The starting design is a nanobody with no reliably modelled position on its target, the primase alpha helix C-terminal domain-containing protein from Enterobacteriaceae. Every structure here is computed, and every verdict on binding is a prediction from a modelled interface, not a measurement.

Target: NCHLFEMTRKWAYRAIRQGWPAFSQWLEAVIQRVEMYNASLPGPLSLAECRAIGKSIAKYTHRNFTPETFAQYVADTHTPEIQA

Starting nanobody: QVQLQESGGGLVQAGGSLRLSCAASGGTGSLKVMAWFRQAPGKAREFAAGIILDNGRTDYEDSVKGRFTISRDNAKNTMYLQMNSLKPEDTAVYYCAADMVALLRGSLRYVFLEYWGKGTQVTVSS

In silico complex, binder last:
């Protein structure tokens, strides 16, 4: 449970920088990532637990990364989302 | 960590062909997925082609199906995109991407993969 949350959160901090999706797209993407990690676990959590974890991470990351903040961060780190 | 380097981009006339390469290095034996995405100026990045490394299953964006072919060389840790019958609409920066996590249901179109190259420009003139 903690491992699933931590793996997804670390990925989400990097992944949100690769585009600025609408919240609905971002929520779906984060939930899918949780499910992808969950499928690799020896004792997978339920879909409901995966959605809860994904919702929590998606809400936090989307609220704390704005399009302006994300665009500035991408420009500073030379990512593939933006041509310098 | 995994590093991806694209090559093979360039300028080509409509109807022409290019072959893109993506060389993977740094712990690549754990990769489960490799894919090509593209981003035209002022547009969102979009999936072009992908391959699941365990079973060789591929998928293609509808607009490139039949013209683009994704393949890999396991011995060299290299993925290729053969692009034929190129159109001006194919003009974009092409990115190689990869992930160590198995994809779920149609998720080859999942745009938030973990590892990305710097991109290679493909320009198709009319």
């Amino acid at each position: 449970n903690c491992h699933l949350f931590e793996m997804t959160r670390k990925w989400a901090y990097r992944a949100i920088r690769q585009g600025w999706p609408a919240f609905s797209q971002w929520l779906e993407a984060v939930i899918q990532r949780v499910e992808m990690y969950n499928a690799s676990l020896p004792g997978p959590l339920s879909l409901a637990e995966c959605r809860a974890i994904g919702k929590s991470i998606a809400k936090y990351t989307h609220r704390n990364f704005t399009p302006e903040t994300f665009a500035q961060y991408v420009a500073d780190t030379h990512t593939p989302e933006i041509q310098a | 960590q995994v590093q991806l380097q694209e090559s093979g981009g360039g300028l080509v006339q409509a109807g022409g062909s290019l072959r893109l390469s993506c060389a993977a290095s740094g712990g690549t034996g754990s990769l489960k997925v490799m894919a090509w995405f593209r981003q035209a100026p002022g547009k969102a990045r979009e999936f072009a082609a992908g391959i699941i490394l365990d079973n060789g299953r591929t998928d293609y964006e509808d607009s490139v199906k039949g013209r683009f072919t994704i393949s890999r060389d396991n011995a060299k840790n290299t993925m290729y995109l053969q692009m034929n019958s190129l159109k001006p609409e194919d003009t974009a920066v092409y990115y190689c991407a990869a992930d160590m996590v198995a994809l779920l249901r149609g998720s080859l179109r999942y745009v938030f993969l973990e590892y990305w190259g710097k991109g290679t420009q493909v320009t198709v003139s009319s």

Numbering runs sequentially along each chain, not by an antibody scheme. Substitutions are always in the binder, in its CDR3 loop unless noted.

If we introduce D99S+Y110L+F112W, at positions with no established contacts, does predicted binding go down? Yes, it drops. The variant also lacks a dependable pose, so contacts cannot explain why.

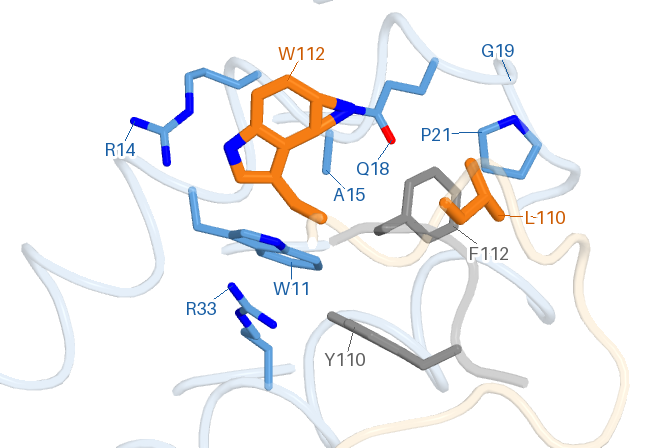
F112W and Y110L near target Trp11, Ala15 and Arg33, with old side chains gray, new ones orange and target residues blue. In every panel, a dashed line is a polar contact in that particular model; some don't hold up in repeat predictions, and the text doesn't count them.

Is complex formation favoured or disfavoured by R105K+Y110Q+F112I, again with no known contacts to lose? Disfavoured, the model predicts. Two aromatic rings are gone, but without a settled pose no single substitution can be blamed.

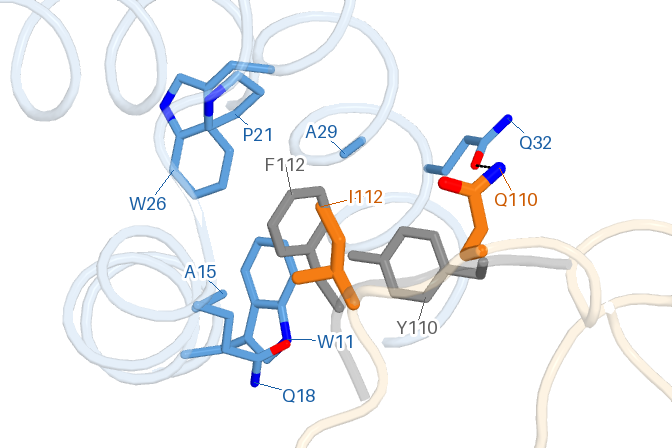
F112I and Y110Q with target Trp11, Trp26 and Gln32.

Is L103P+Y110L worth trying, with neither old residue yet placed against the target? Probably, yes. A gain in binding is predicted, and this becomes the best design so far. A credible pose appears, with binder Leu110 against target Gln32 and Met36, and Pro103 grazing Met36. Leucine suits methionine's nonpolar side chain and proline may brace the loop, though this round cannot separate their effects.

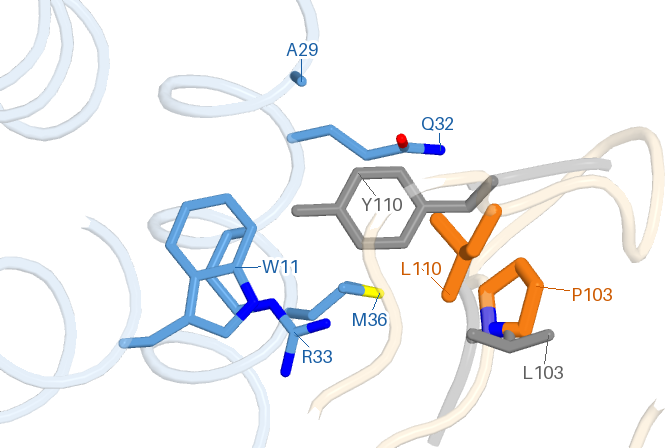
Y110L and L103P with target Gln32, Arg33 and Met36.

What happens to binding with F112L+L113F? Binder Phe112 sits among target Trp11, Ala15, Gln18, Pro21, Trp26 and Ala29, with backbone hydrogen bonds to Trp11 and Arg33, while Leu113's backbone bonds to Gln18. Binding is predicted to fall, and the pose becomes uncertain. Leucine may underfill this largely nonpolar pocket, or the added ring next door may interfere.

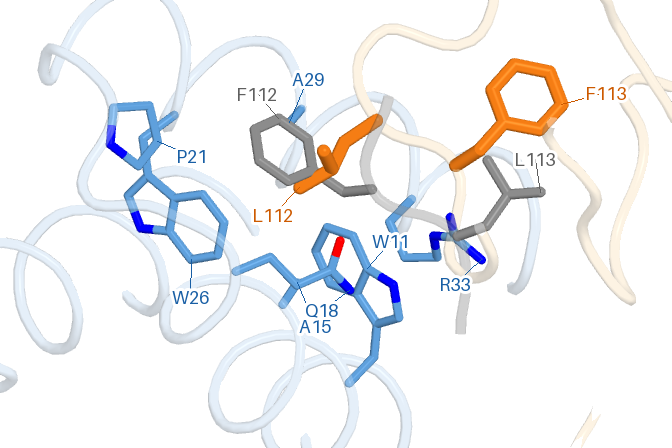
F112L and L113F with target Trp11, Gln18 and Trp26.

Is P103M+L113N a downgrade from the best design so far, where Pro103 brushes target Met36 and Leu113's backbone bonds to Gln18? Yes, a large predicted downgrade, with no trustworthy pose. Neither old side chain makes much contact, so altered loop shape is a possible cause.

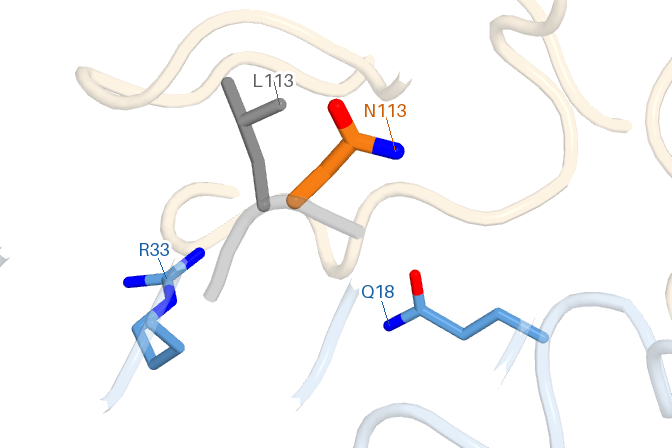
L113N with target Gln18 and Arg33.

If P103S alone replaces that light touch on target Met36, does predicted binding go down? Yes, it drops, and the placement is no longer reliable. Since proline contributes so little surface, its value probably lies in restricting the backbone.

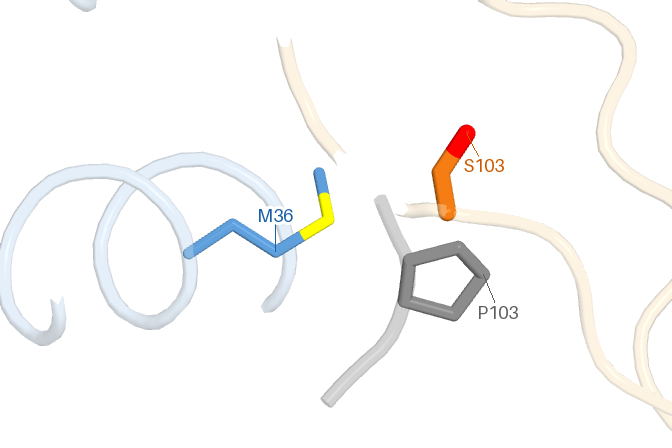
P103S, laid onto the earlier design's pose, beside target Met36.

Is complex formation favoured or disfavoured by V101L+F112W, given that Val101 rests on target Met36 and Tyr37 and Phe112 occupies the pocket by Trp11 and Trp26? Favoured, by prediction, and both substitutions carry forward. Leu101 keeps valine's partners. Trp112 reaches target Gly19 and Gln25 and hydrogen-bonds to Ala15's backbone, giving up contact with Gln18 and Ala29 and the bond to Trp11. Binder Val111 gains a backbone bond to Gln32, while Leu113 loses its bond to Gln18. Tryptophan's larger ring and NH donor plausibly help, although Leu101 may share the credit.

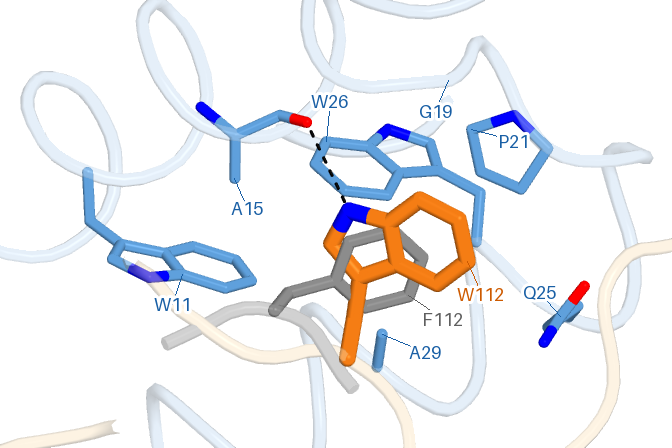
F112W with target Trp11, Ala15, Gly19, Gln25 and Trp26.

Is D99S worth making, where binder Asp99 forms a salt bridge with target Arg33? Probably not; binding is predicted to fall sharply, and the model cannot place the variant with confidence. Neutral serine cannot replace that charge pairing, which may also explain why the first round fared poorly despite including Leu110 and Trp112.

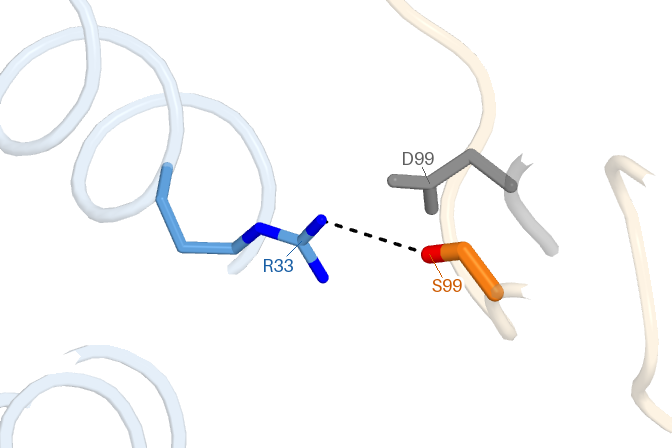
D99S with target Arg33.

What happens with P103I+L110N+E114A? Pro103 skims target Met36, Leu110 packs against it, and Glu114 lies on Trp11 while forming a salt bridge with Arg14. Predicted binding falls steeply, leaving no dependable pose. The proline, a nonpolar contact and a charge pair disappear together, and any of them could matter.

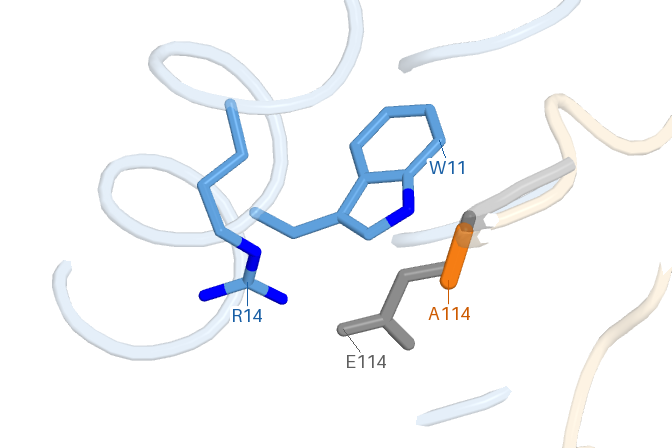
E114A, laid onto the earlier design's pose, with target Trp11 and Arg14.

Should L101N+W112N count as a downgrade, given that Leu101 covers target Met36 and Tyr37 and Trp112 fills the pocket? Yes, a severe one in the prediction, and the pose is in doubt. Small, polar asparagine is probably a poor match for these nonpolar surfaces, though the two effects are not separated.

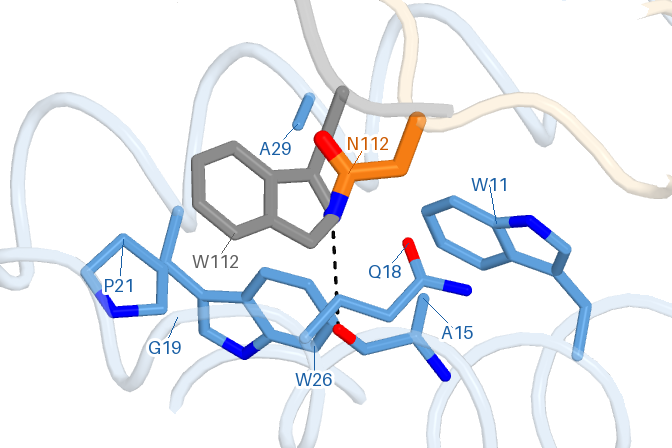
W112N with target Trp11, Pro21 and Trp26.

If we introduce P103T+L104D+W112F, does predicted binding go down? Pro103 just reaches target Met36, Leu104 lies against Glu35, Met36 and Ala39, and Trp112 holds the pocket. Yes, it drops heavily, with no convincing pose. Aspartate may be repelled by target Glu35, but losing the proline and shrinking the ring could also contribute.

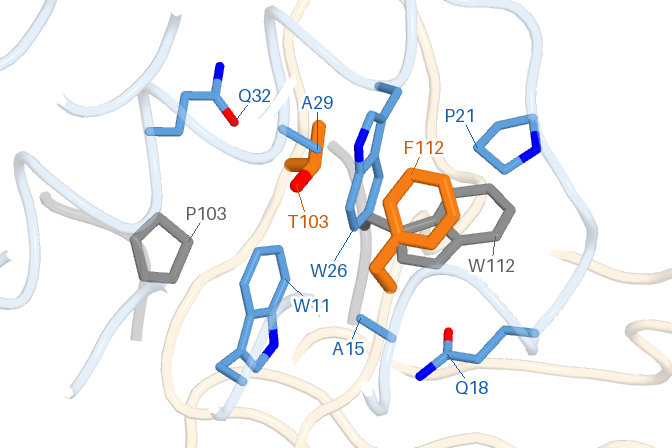
W112F and P103T with target Trp11, Trp26 and Gln32.

Is complex formation favoured or disfavoured by W112S+E114W, which replaces the pocket residue and the partner of target Trp11 and Arg14? Strongly disfavoured, the model predicts, and no firm placement emerges. Serine would leave the pocket mostly empty, and a tryptophan two positions along cannot supply glutamate's charge.

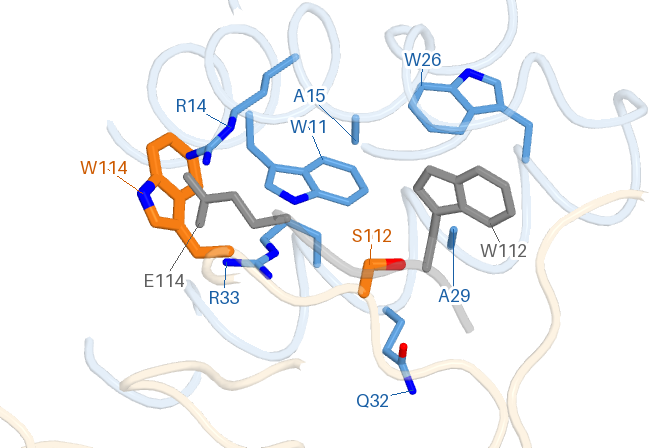
W112S and E114W with target Trp11, Arg14 and Trp26.

Is I52L worth trying in CDR2, where Ile52 has no lasting contact with the target? Probably, yes. A gain in binding is predicted, making this the best design so far. Leu52 also makes no stable contact, so the interface does not explain the gain.

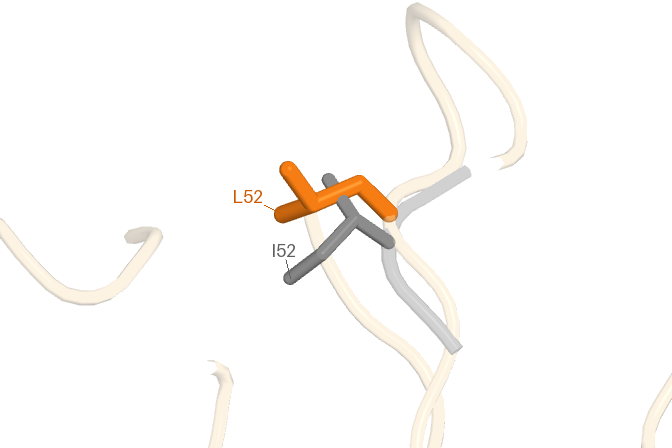
I52L, with no target residue close enough to draw.

What happens with L108I, at another position without sustained target contact? Binding is predicted to fall a long way, and the pose becomes unreliable. Contacts offer no explanation, though isoleucine's branching close to the backbone might disturb the loop.

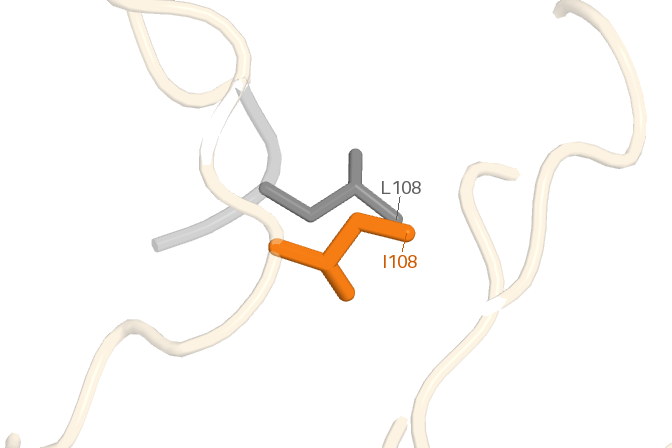
L108I, with no target residue close enough to draw.

Is A102V+V111K+L113P a downgrade? Ala102 grazes target Met36, Val111 rests on Gln25, Glu28 and Ala29 with a backbone bond to Gln32, and Leu113 brushes Ala15 and Arg33. No, it is a large predicted upgrade, and all three substitutions carry forward. Lys111 forms a salt bridge with Glu28, lies along Glu28, Ala29 and Gln32, and keeps the backbone bond. Val102 and Pro113 only skim Met36 and Arg33 respectively, while binder Leu101 loses a contact with Arg33 and Leu104 one with Met36. The new charge pair and a stiffer loop are plausible reasons, but neither is tested alone.

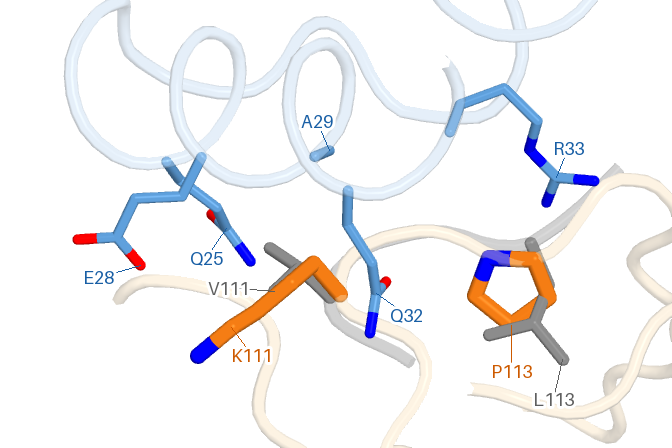
V111K and L113P with target Glu28, Gln32 and Arg33.

If L101V+W112T changes the residues on target Met36 and Tyr37 and in the pocket, does predicted binding go down? Yes, sharply, and no reliable pose remains. Earlier designs held a pose with Val101, so threonine's inability to fill the pocket is the likelier cause.

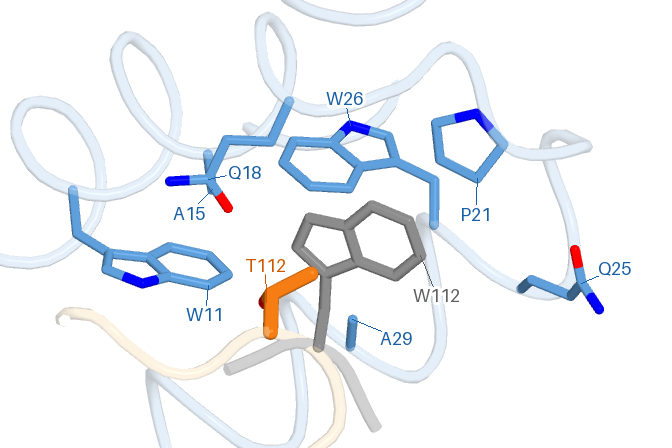
W112T with target Trp11, Pro21 and Trp26.

Is complex formation favoured or disfavoured by W112F alone, where Trp112 fills the pocket and bonds to target Ala15's backbone? Strongly disfavoured in the prediction, although a pose survives. Phe112 regains Gln18 and the backbone bond to Trp11, but loses Gly19, Gln25 and the Ala15 bond. Binder Arg45 loses its bonds to Gln18 and Gln25, Trp116 gains one to Gln18, and the contacts of Leu101 and Leu104 shift. This isolated comparison suggests that tryptophan's extra reach and ring NH help seat the whole interface.

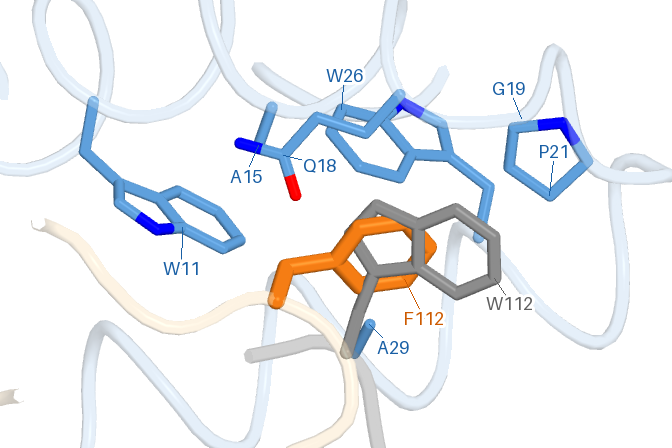
W112F with target Trp11, Ala15, Gly19 and Trp26.

The best design overall carries I52L+V101L+A102V+L103P+Y110L+V111K+F112W+L113P. It has a confidently modelled interface and is predicted to bind far better than the start.

Final nanobody: QVQLQESGGGLVQAGGSLRLSCAASGGTGSLKVMAWFRQAPGKAREFAAGILLDNGRTDYEDSVKGRFTISRDNAKNTMYLQMNSLKPEDTAVYYCAADMLVPLRGSLRLKWPEYWGKGTQVTVSS

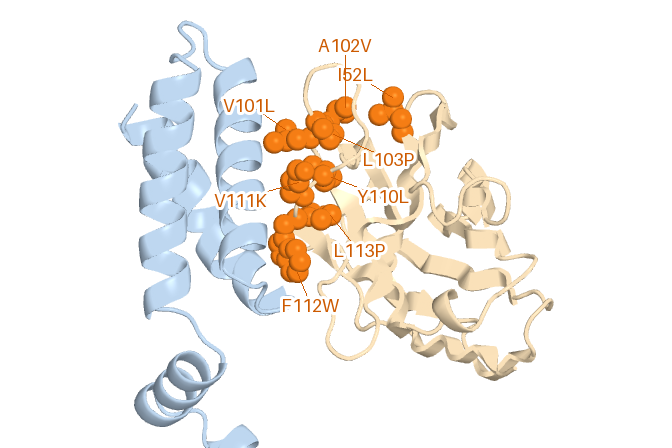
The whole final complex, with the target pale blue, the binder pale orange and side chains that differ from the start as orange spheres.

For this target, the predictions favour tryptophan at binder position 112, filling the pocket around target Trp11, Pro21 and Trp26 and bonding to Ala15's backbone. They favour leucines at binder 101, 104 and 110, covering the helix face from target Glu35 to Ala39. Complementary charges complete the CDR3 interface: binder Asp99 with target Arg33, Glu114 with Arg14, and Lys111 with Glu28. Of these pairs, only the first is tested alone. The backbones of binder Arg109 and Lys111 bond to target Gln32, while framework Arg45 and Trp116 meet target Gln18.

The predictions also favour keeping binder Pro103, Leu108 and Leu52, despite their slight or absent contacts. They argue against a smaller residue at 112 or removing the charge at 99 and, less directly, against polar or acidic replacements for the interface leucines.